Interviewer: The target is an Hpt domain-containing protein from Planctomycetota, possibly just one domain of it: MADQSSRPGSGPIHSEFAGDPEMKELIELFLSELPQRIESINAAFRDGDAATLTRLTHQLRGASAGYGFPTLGSAAGEIEDRLRTLGKAAAPLALAKVSAEVNTLIDLCRRASAA

The starting binder is a nanobody: QVQLQESGGGLVQPGGSLTLSCAASGYTGSIQTMGWFRQAPGKENEGVAAILGSTGSTTYADSVKGRFTISRDNAKDTVYLRMNSLKPEDTAIYYCASLTLSDRTGYIYTYWGQGTQVTVSS

Computed backbone of the complex, before any changes:
Amino acid sequence: MADQSSRPGSGPIHSEFAGDPEMKELIELFLSELPQRIESINAAFRDGDAATLTRLTHQLRGASAGYGFPTLGSAAGEIEDRLRTLGKAAAPLALAKVSAEVNTLIDLCRRASAA
Amino acid sequence: QVQLQESGGGLVQPGGSLTLSCAASGYTGSIQTMGWFRQAPGKENEGVAAILGSTGSTTYADSVKGRFTISRDNAKDTVYLRMNSLKPEDTAIYYCASLTLSDRTGYIYTYWGQGTQVTVSS
């Protein structure tokens, strides 16, 4: 169904590696850490800390890909890339430009955790 | 409904001063950051200045450092941009923006004002 594949925001998201028994504990550990990663992202927003937000999204991008969550990794990567393009000079204003993308990332994290 | 209302724009000669204000109302959470963007004709939006709600820390674009000062009324959700030593290149529509954390959803929303025109011309 083409509409379902192009419409984010519904239902739980499952790892592409969910059927691999060697990955099960690693996926579960990754998912257990997501609530804290969300809190760290929110704190970086509140503090206007674009450098920390860039680092957090970079780390989440890599971890998400490694544990089979490409949609989550792509969402994190989009934020990272936009922050690096905006540069250092207007860091709190750069955060204003990525708030919708950060909300999308949080939504995807919640959907992965609900699975 | 969250609303941001700018005021204080106008026409000024080079070297002159203006103070912009932006009042926020109708929000259902905590305002984390308020600040100003500007858009000059034919250019992309440029971040100008921001002030963090929690600490009062300020940041400025390099092009305005030393000339512009952002401040906040601690008793109200109003921010000010005092613009000194204005140059023709400061001519733009100035937009107030706020980042608000929703206590209900945990999402962070950006709200924008309608803009106020600043024109620096002889």

How does it sit?

Designer: It lies across a mostly helical surface. Numbering each chain sequentially, its CDR3 loop covers the target's Phe45, Arg46 and helix from Leu95 to Arg110. CDR2 meets the target's Asp47, Pro92 and Leu93, and framework Phe37 rests on its Leu93, Ala96 and Lys97. All structures and binding outcomes here are computed, not measured.

Interviewer: With that as the baseline, what about A50Y, S54Q, L101E and T110W?

Designer: Binder Ala50 touches the target's Pro92 and Leu93, Ser54 grazes Arg46, Leu101 leans on Arg46, and Thr110 hydrogen-bonds to Ser99. Computed binding goes down. No reliable placement emerges, so crowding by the two aromatic rings is only a guess.

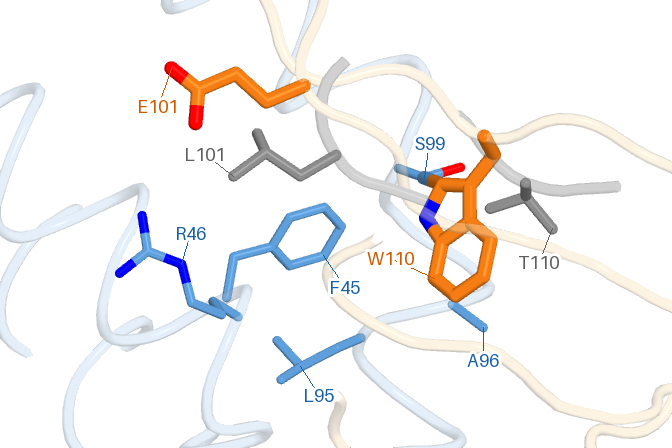
T110W and L101E near target Arg46 and Ser99, with old side chains gray, new ones orange and target residues blue. Each close-up shows one of several predicted models, with close polar atoms joined by dashes; only those that persist from model to model count as bonds in the text.

Interviewer: How do L52V, G53S and L99I fare?

Designer: Binder Leu52 touches the target's Asp47, Gly53 has no stable partner, and Leu99 sits against Phe45, Leu95 and Ala96. The modelled interaction gets much stronger, making this the baseline. Val52 adds target Gly48 and Pro92, Ile99 keeps the same partners, and Ser53 stays free. Binder Ser54 also hydrogen-bonds to the target's Arg46 backbone. The smaller valine may let CDR2 settle closer, though no change is isolated.

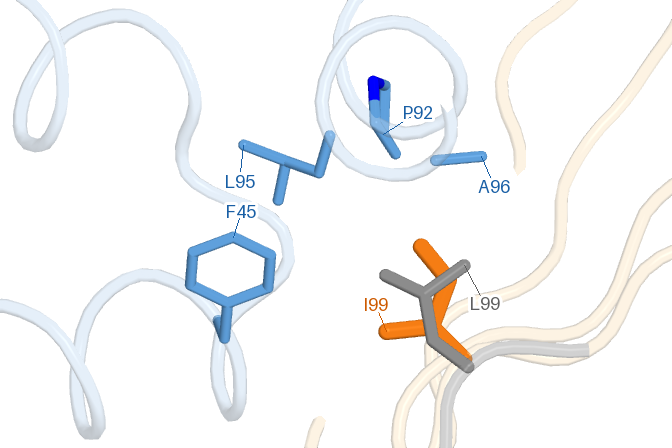
L99I beside target Phe45, Leu95 and Ala96.

Interviewer: And T33S, S54D and Y109L?

Designer: Binder Ser54 hydrogen-bonds to the target's Arg46 backbone and Asp47. Thr33 skims Phe45, Gly48 and Pro92, and Tyr109 skims Ser99 and Asn103. This design comes out far behind in the prediction, with its position uncertain. Asp54 might repel the target's Asp47.

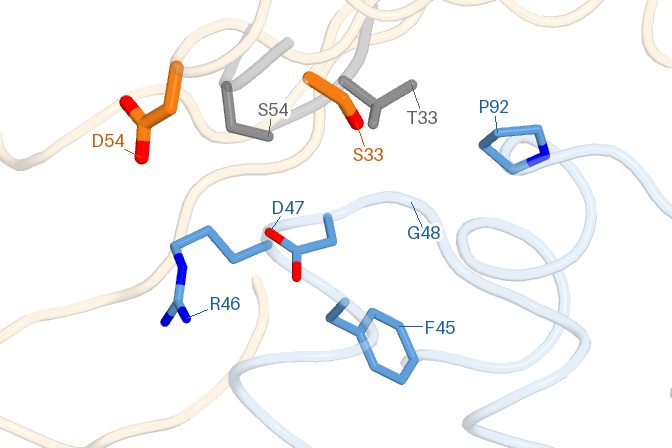
S54D and T33S near target Phe45, Arg46 and Asp47.

Interviewer: What happens with T33A and Y107K?

Designer: Binder Thr33 makes only glancing contact, while Tyr107 covers the target's Asn103 and Ile106 and hydrogen-bonds to Arg110. The pair is predicted to impair binding severely, and the binder finds no dependable position. Lysine gives up the ring and could put positive charge near target Arg110.

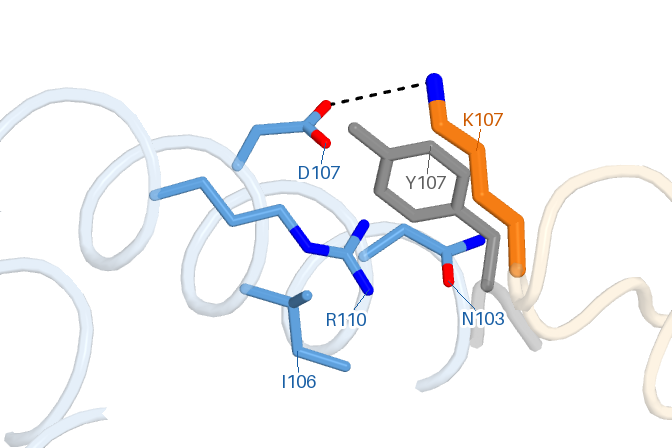
Y107K with target Asn103, Ile106 and Arg110.

Interviewer: Take G35P, A50I, T59R and I108R.

Designer: Binder Gly35 brushes the target's Leu93, Ala50 touches it, and Thr59 meets Pro92. Ile108 rests on Phe45 and Ser99, its backbone bonding to Asn103. Computed binding drops sharply, leaving no trustworthy arrangement. Proline could disrupt the binder's strand, but any of these changes might contribute.

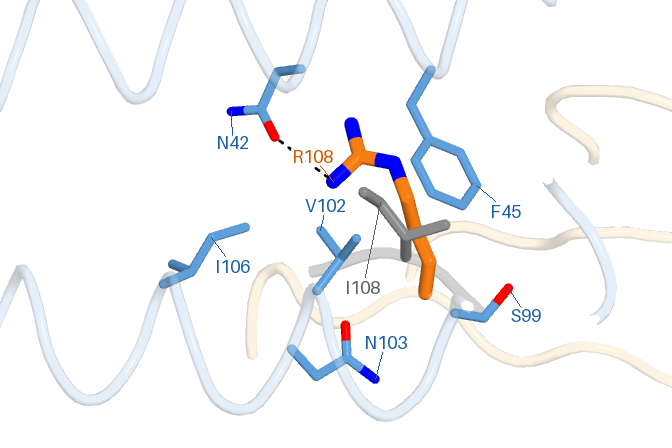
I108R near target Phe45, Ser99 and Asn103.

Interviewer: What about T33N, G35P, Y107H and I108K?

Designer: Binder Thr33 and Gly35 lightly contact the target around Pro92 and Leu93, while Tyr107 and Ile108 cover its Ile106 and Phe45. The modelled interface deteriorates badly, and placement is again uncertain. Proline recurs, and two hydrophobic contacts are swapped for more polar side chains, so the cause is unresolved.

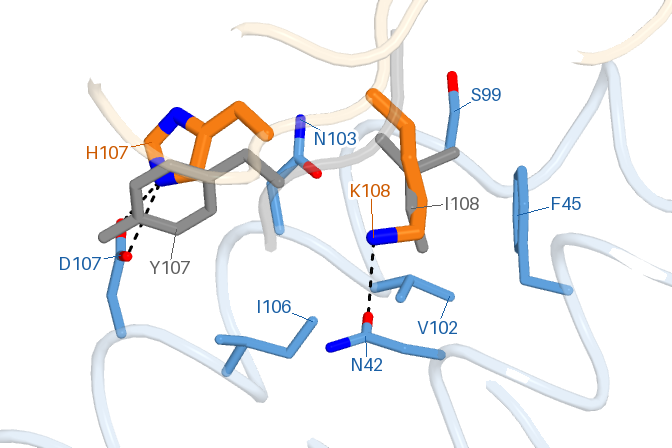
I108K and Y107H near target Phe45, Asn103 and Ile106.

Interviewer: How about V52I and T110V?

Designer: Binder Val52 touches the target's Asp47, Gly48 and Pro92, and Thr110 hydrogen-bonds to Ser99 and the Ala96 backbone. The modelled interaction gets much weaker. Val110 still touches Ala96 but, lacking a hydroxyl, loses both bonds. Ile52 loses Gly48, and binder Ser54 releases the Arg46 backbone. The missing hydrogen bonds probably matter.

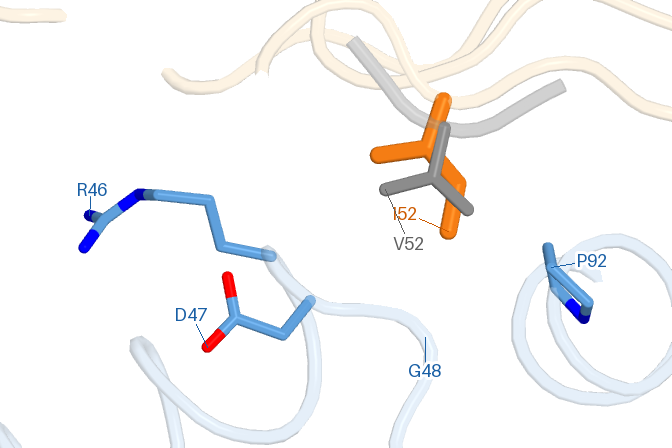
V52I beside target Asp47, Gly48 and Pro92.

Interviewer: And T33V, V52P and L101T?

Designer: Binder Thr33 skims the target's Gly48 and Pro92, Val52 sits against both, and Leu101 lies on Asn42 and Arg46. Computed binding falls steeply. Val33 reaches target Leu93, but Pro52 only grazes Arg46 and Thr101 has no lasting partner. Shorter side chains and a stiffened CDR2 probably leave this patch uncovered.

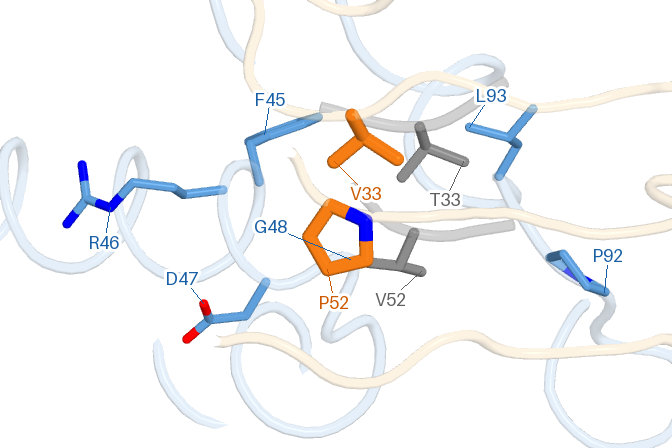
V52P and T33V near target Arg46, Pro92 and Leu93.

Interviewer: What do Q32V and R104A do?

Designer: Binder Gln32, in CDR1, touches the target's Arg46, and Arg104 has no stable contact. They are predicted to improve binding and join the baseline. Val32 adds target Phe45, and binder Gly106 gains a backbone hydrogen bond to Asn42. Valine plausibly suits the aromatic ring, and Ala104, though making no steady contact, removes a positive charge near an arginine-bearing surface.

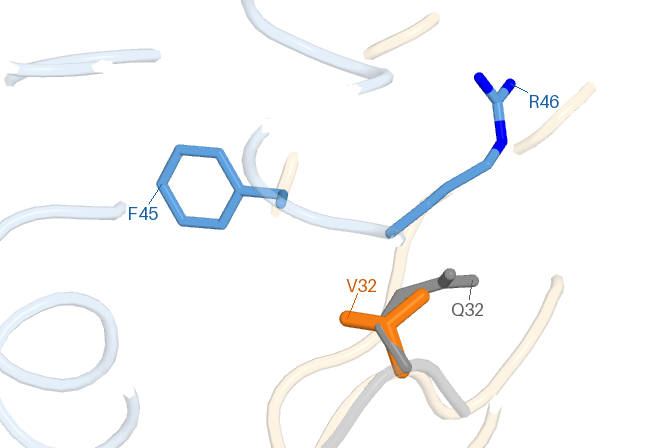
Q32V beside target Phe45 and Arg46.

Interviewer: Consider V32M and V52R.

Designer: Binder Val32 touches the target's Phe45 and Arg46, and Val52 its Asp47, Gly48 and Pro92. The modelled interface deteriorates greatly. Met32 keeps its partners. Arg52 bonds to the Asp47 backbone but abandons Gly48 and Pro92, while binder Ser54, Leu101 and Gly106 each lose a contact. The long arginine may displace neighbouring loops.

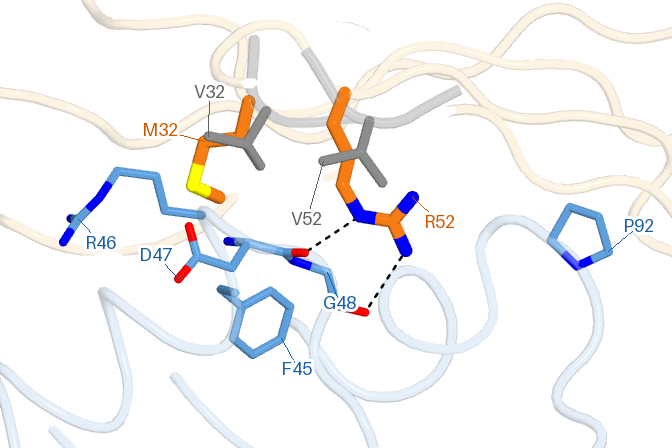
V52R and V32M near target Phe45, Arg46 and Asp47.

Interviewer: What about V32M, L101T, I108R and T110N?

Designer: Binder Val32 and Ile108 share the target's Phe45, Leu101 covers Asn42 and Arg46, and Thr110 bonds to Ala96 and Ser99. This lands far behind in the prediction. Met32 and Asn110 preserve their contacts, and Arg108 adds Asn42 and Val102. However, Thr101 disengages, and binder Phe37 and Asn45 lose target Lys97. Those losses, or a charge against Phe45, may outweigh the gains.

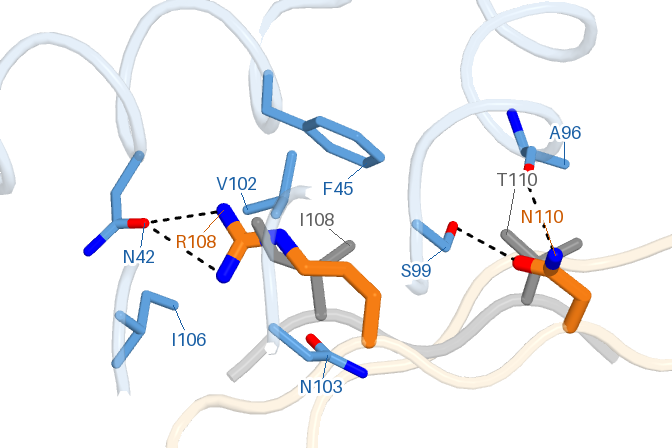
I108R and T110N near target Asn42, Phe45 and Ser99.

Interviewer: How do G29D, T33I, S102D and D103E fare?

Designer: Binder Gly29 and Ser102 lack steady partners, Thr33 brushes the target's Gly48 and Pro92, and Asp103 brushes Arg46. Computed binding goes up, and all are carried forward. Ile33 settles on Gly48 and Pro92, although binder Val52 loses Pro92. Glu103 forms a salt bridge with Arg46, while the new aspartates stay free. Glutamate's extra reach and isoleucine's nonpolar bulk may both help.

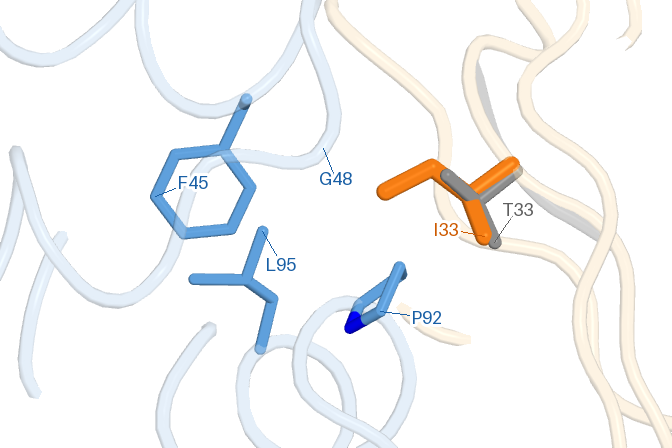
T33I beside target Gly48 and Pro92.

Interviewer: And L101I, T105I, G106D and Y109N?

Designer: Binder Leu101 covers the target's Asn42 and Arg46. The Thr105 and Gly106 backbones bond to Arg110 and Asn42 respectively, and Tyr109 skims Ser99 and Asn103. The modelled interaction gets weaker. These contacts broadly persist, and Asp106 adds a salt bridge to Arg110, but binder Val32 loses Phe45 and Asn45 loses Lys97. Replacing the flexible glycine might shift the loop.

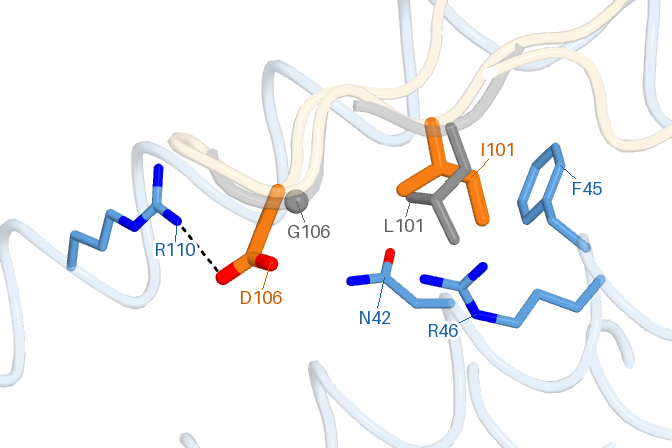
G106D and L101I near target Asn42, Arg46 and Arg110.

Interviewer: Take I33L, G35S, Y107L and I108L.

Designer: Binder Ile33 touches the target's Gly48 and Pro92, Gly35 grazes Leu93, Tyr107 covers Asn103 and Ile106, and Ile108 meets Phe45 and Ser99. They are predicted to impair binding heavily. Leu33 loses Gly48, Ser35 remains marginal, Leu107 keeps its partners, and Leu108 trades Ser99 for Val102. Binder Thr110 also loses its Ala96 bond. Shape seems to matter beyond hydrophobicity, though these modest shifts hardly explain so large a drop.

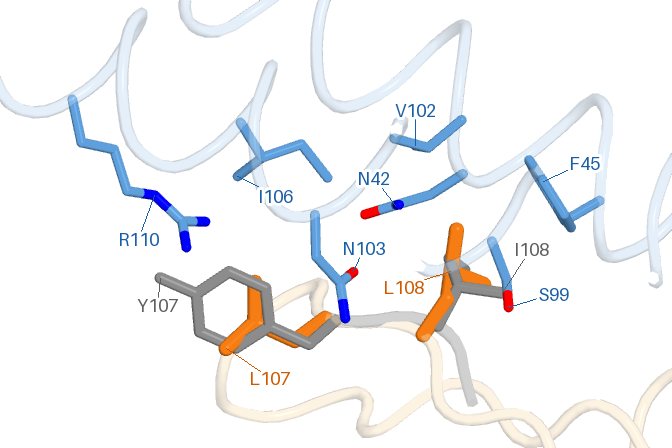
I108L and Y107L near target Phe45, Val102 and Ile106.

Interviewer: What happens with I33L, G35V, I99F and L101H?

Designer: Binder Ile33 and Gly35 face the target's Pro92 and Leu93, Ile99 sits against Phe45, Leu95 and Ala96, and Leu101 covers Asn42 and Arg46. Computed binding goes far down. Phe99 loses Phe45 and Leu95, Leu33 moves to Ala96, His101 loses Asn42, and Val35 makes only slight contact. Binder Phe37 leaves target Leu93 and Lys97. The new ring at 99 may be too bulky for this hydrophobic patch.

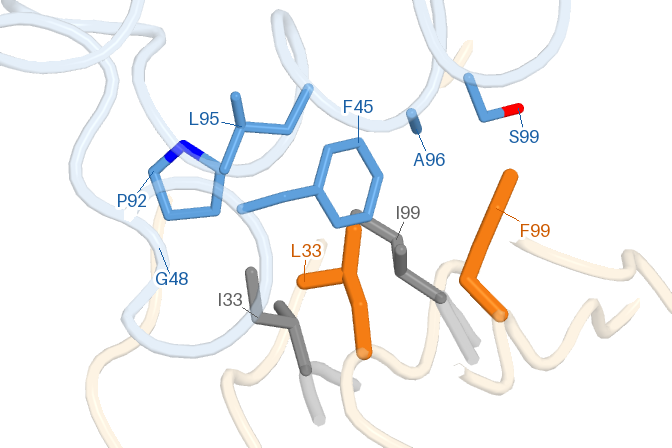
I99F and I33L near target Phe45, Leu95 and Ala96.

Interviewer: And V32F, G106S and Y107V?

Designer: Binder Val32 touches the target's Phe45 and Arg46, Gly106 bonds to Asn42, and Tyr107 covers Asn103 and Ile106. The modelled interface deteriorates substantially. Phe32 loses Phe45, Ser106 loses the Asn42 bond, and Val107 merely grazes Asn103. Valine is probably too short to replace the tyrosine ring.

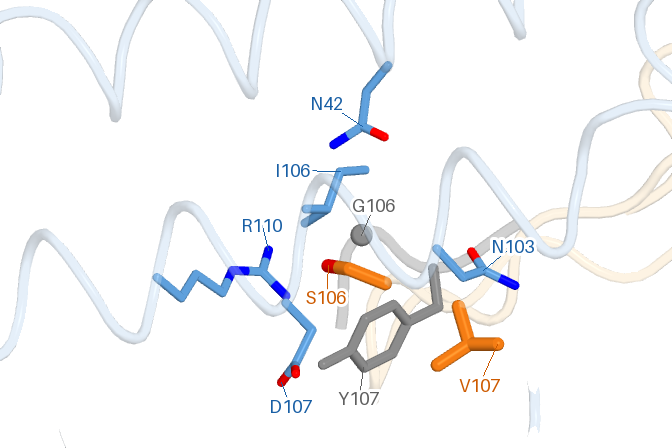
G106S and Y107V near target Asn42, Asn103 and Ile106.

Interviewer: Which design is best overall?

Designer: The one carrying G29D, Q32V, T33I, L52V, G53S, L99I, S102D, D103E and R104A. It comes out far ahead of the start, with a confidently predicted interface: QVQLQESGGGLVQPGGSLTLSCAASGYTDSIVIMGWFRQAPGKENEGVAAIVSSTGSTTYADSVKGRFTISRDNAKDTVYLRMNSLKPEDTAIYYCASITLDEATGYIYTYWGQGTQVTVSS

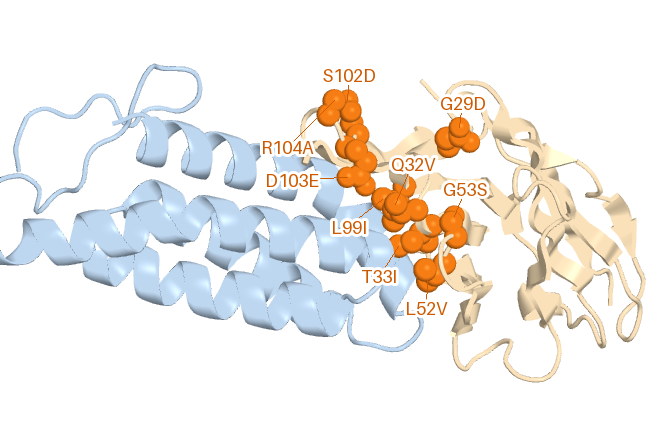
The final complex, with the target pale blue, the binder pale orange and changed side chains as orange spheres.

Interviewer: What does this target want from a binder?

Designer: The predictions favor branched hydrophobic side chains around the target's Phe45, supplied by binder Val32, Ile99 and Ile108. Ile33 and a compact Val52 suit the target's Asp47, Gly48 and Pro92 turn. Binder Leu101 and Glu103 flank target Arg46, Tyr107 covers Ile106, and framework Phe37 and Asn45 hold Lys97. Hydrogen bonds from binder Ser54, Thr110 and the CDR3 backbone, including Gly106, complete the fit.

The predictions disfavor designs with bulky rings at binder positions 32 or 99, proline at 35 or 52, positive charge at 52, 107 or 108, threonine at 101, or a side chain at 110 that cannot hydrogen-bond. Since the changes come in groups, these are tendencies, and a new polar contact does not guarantee better computed binding when others are lost.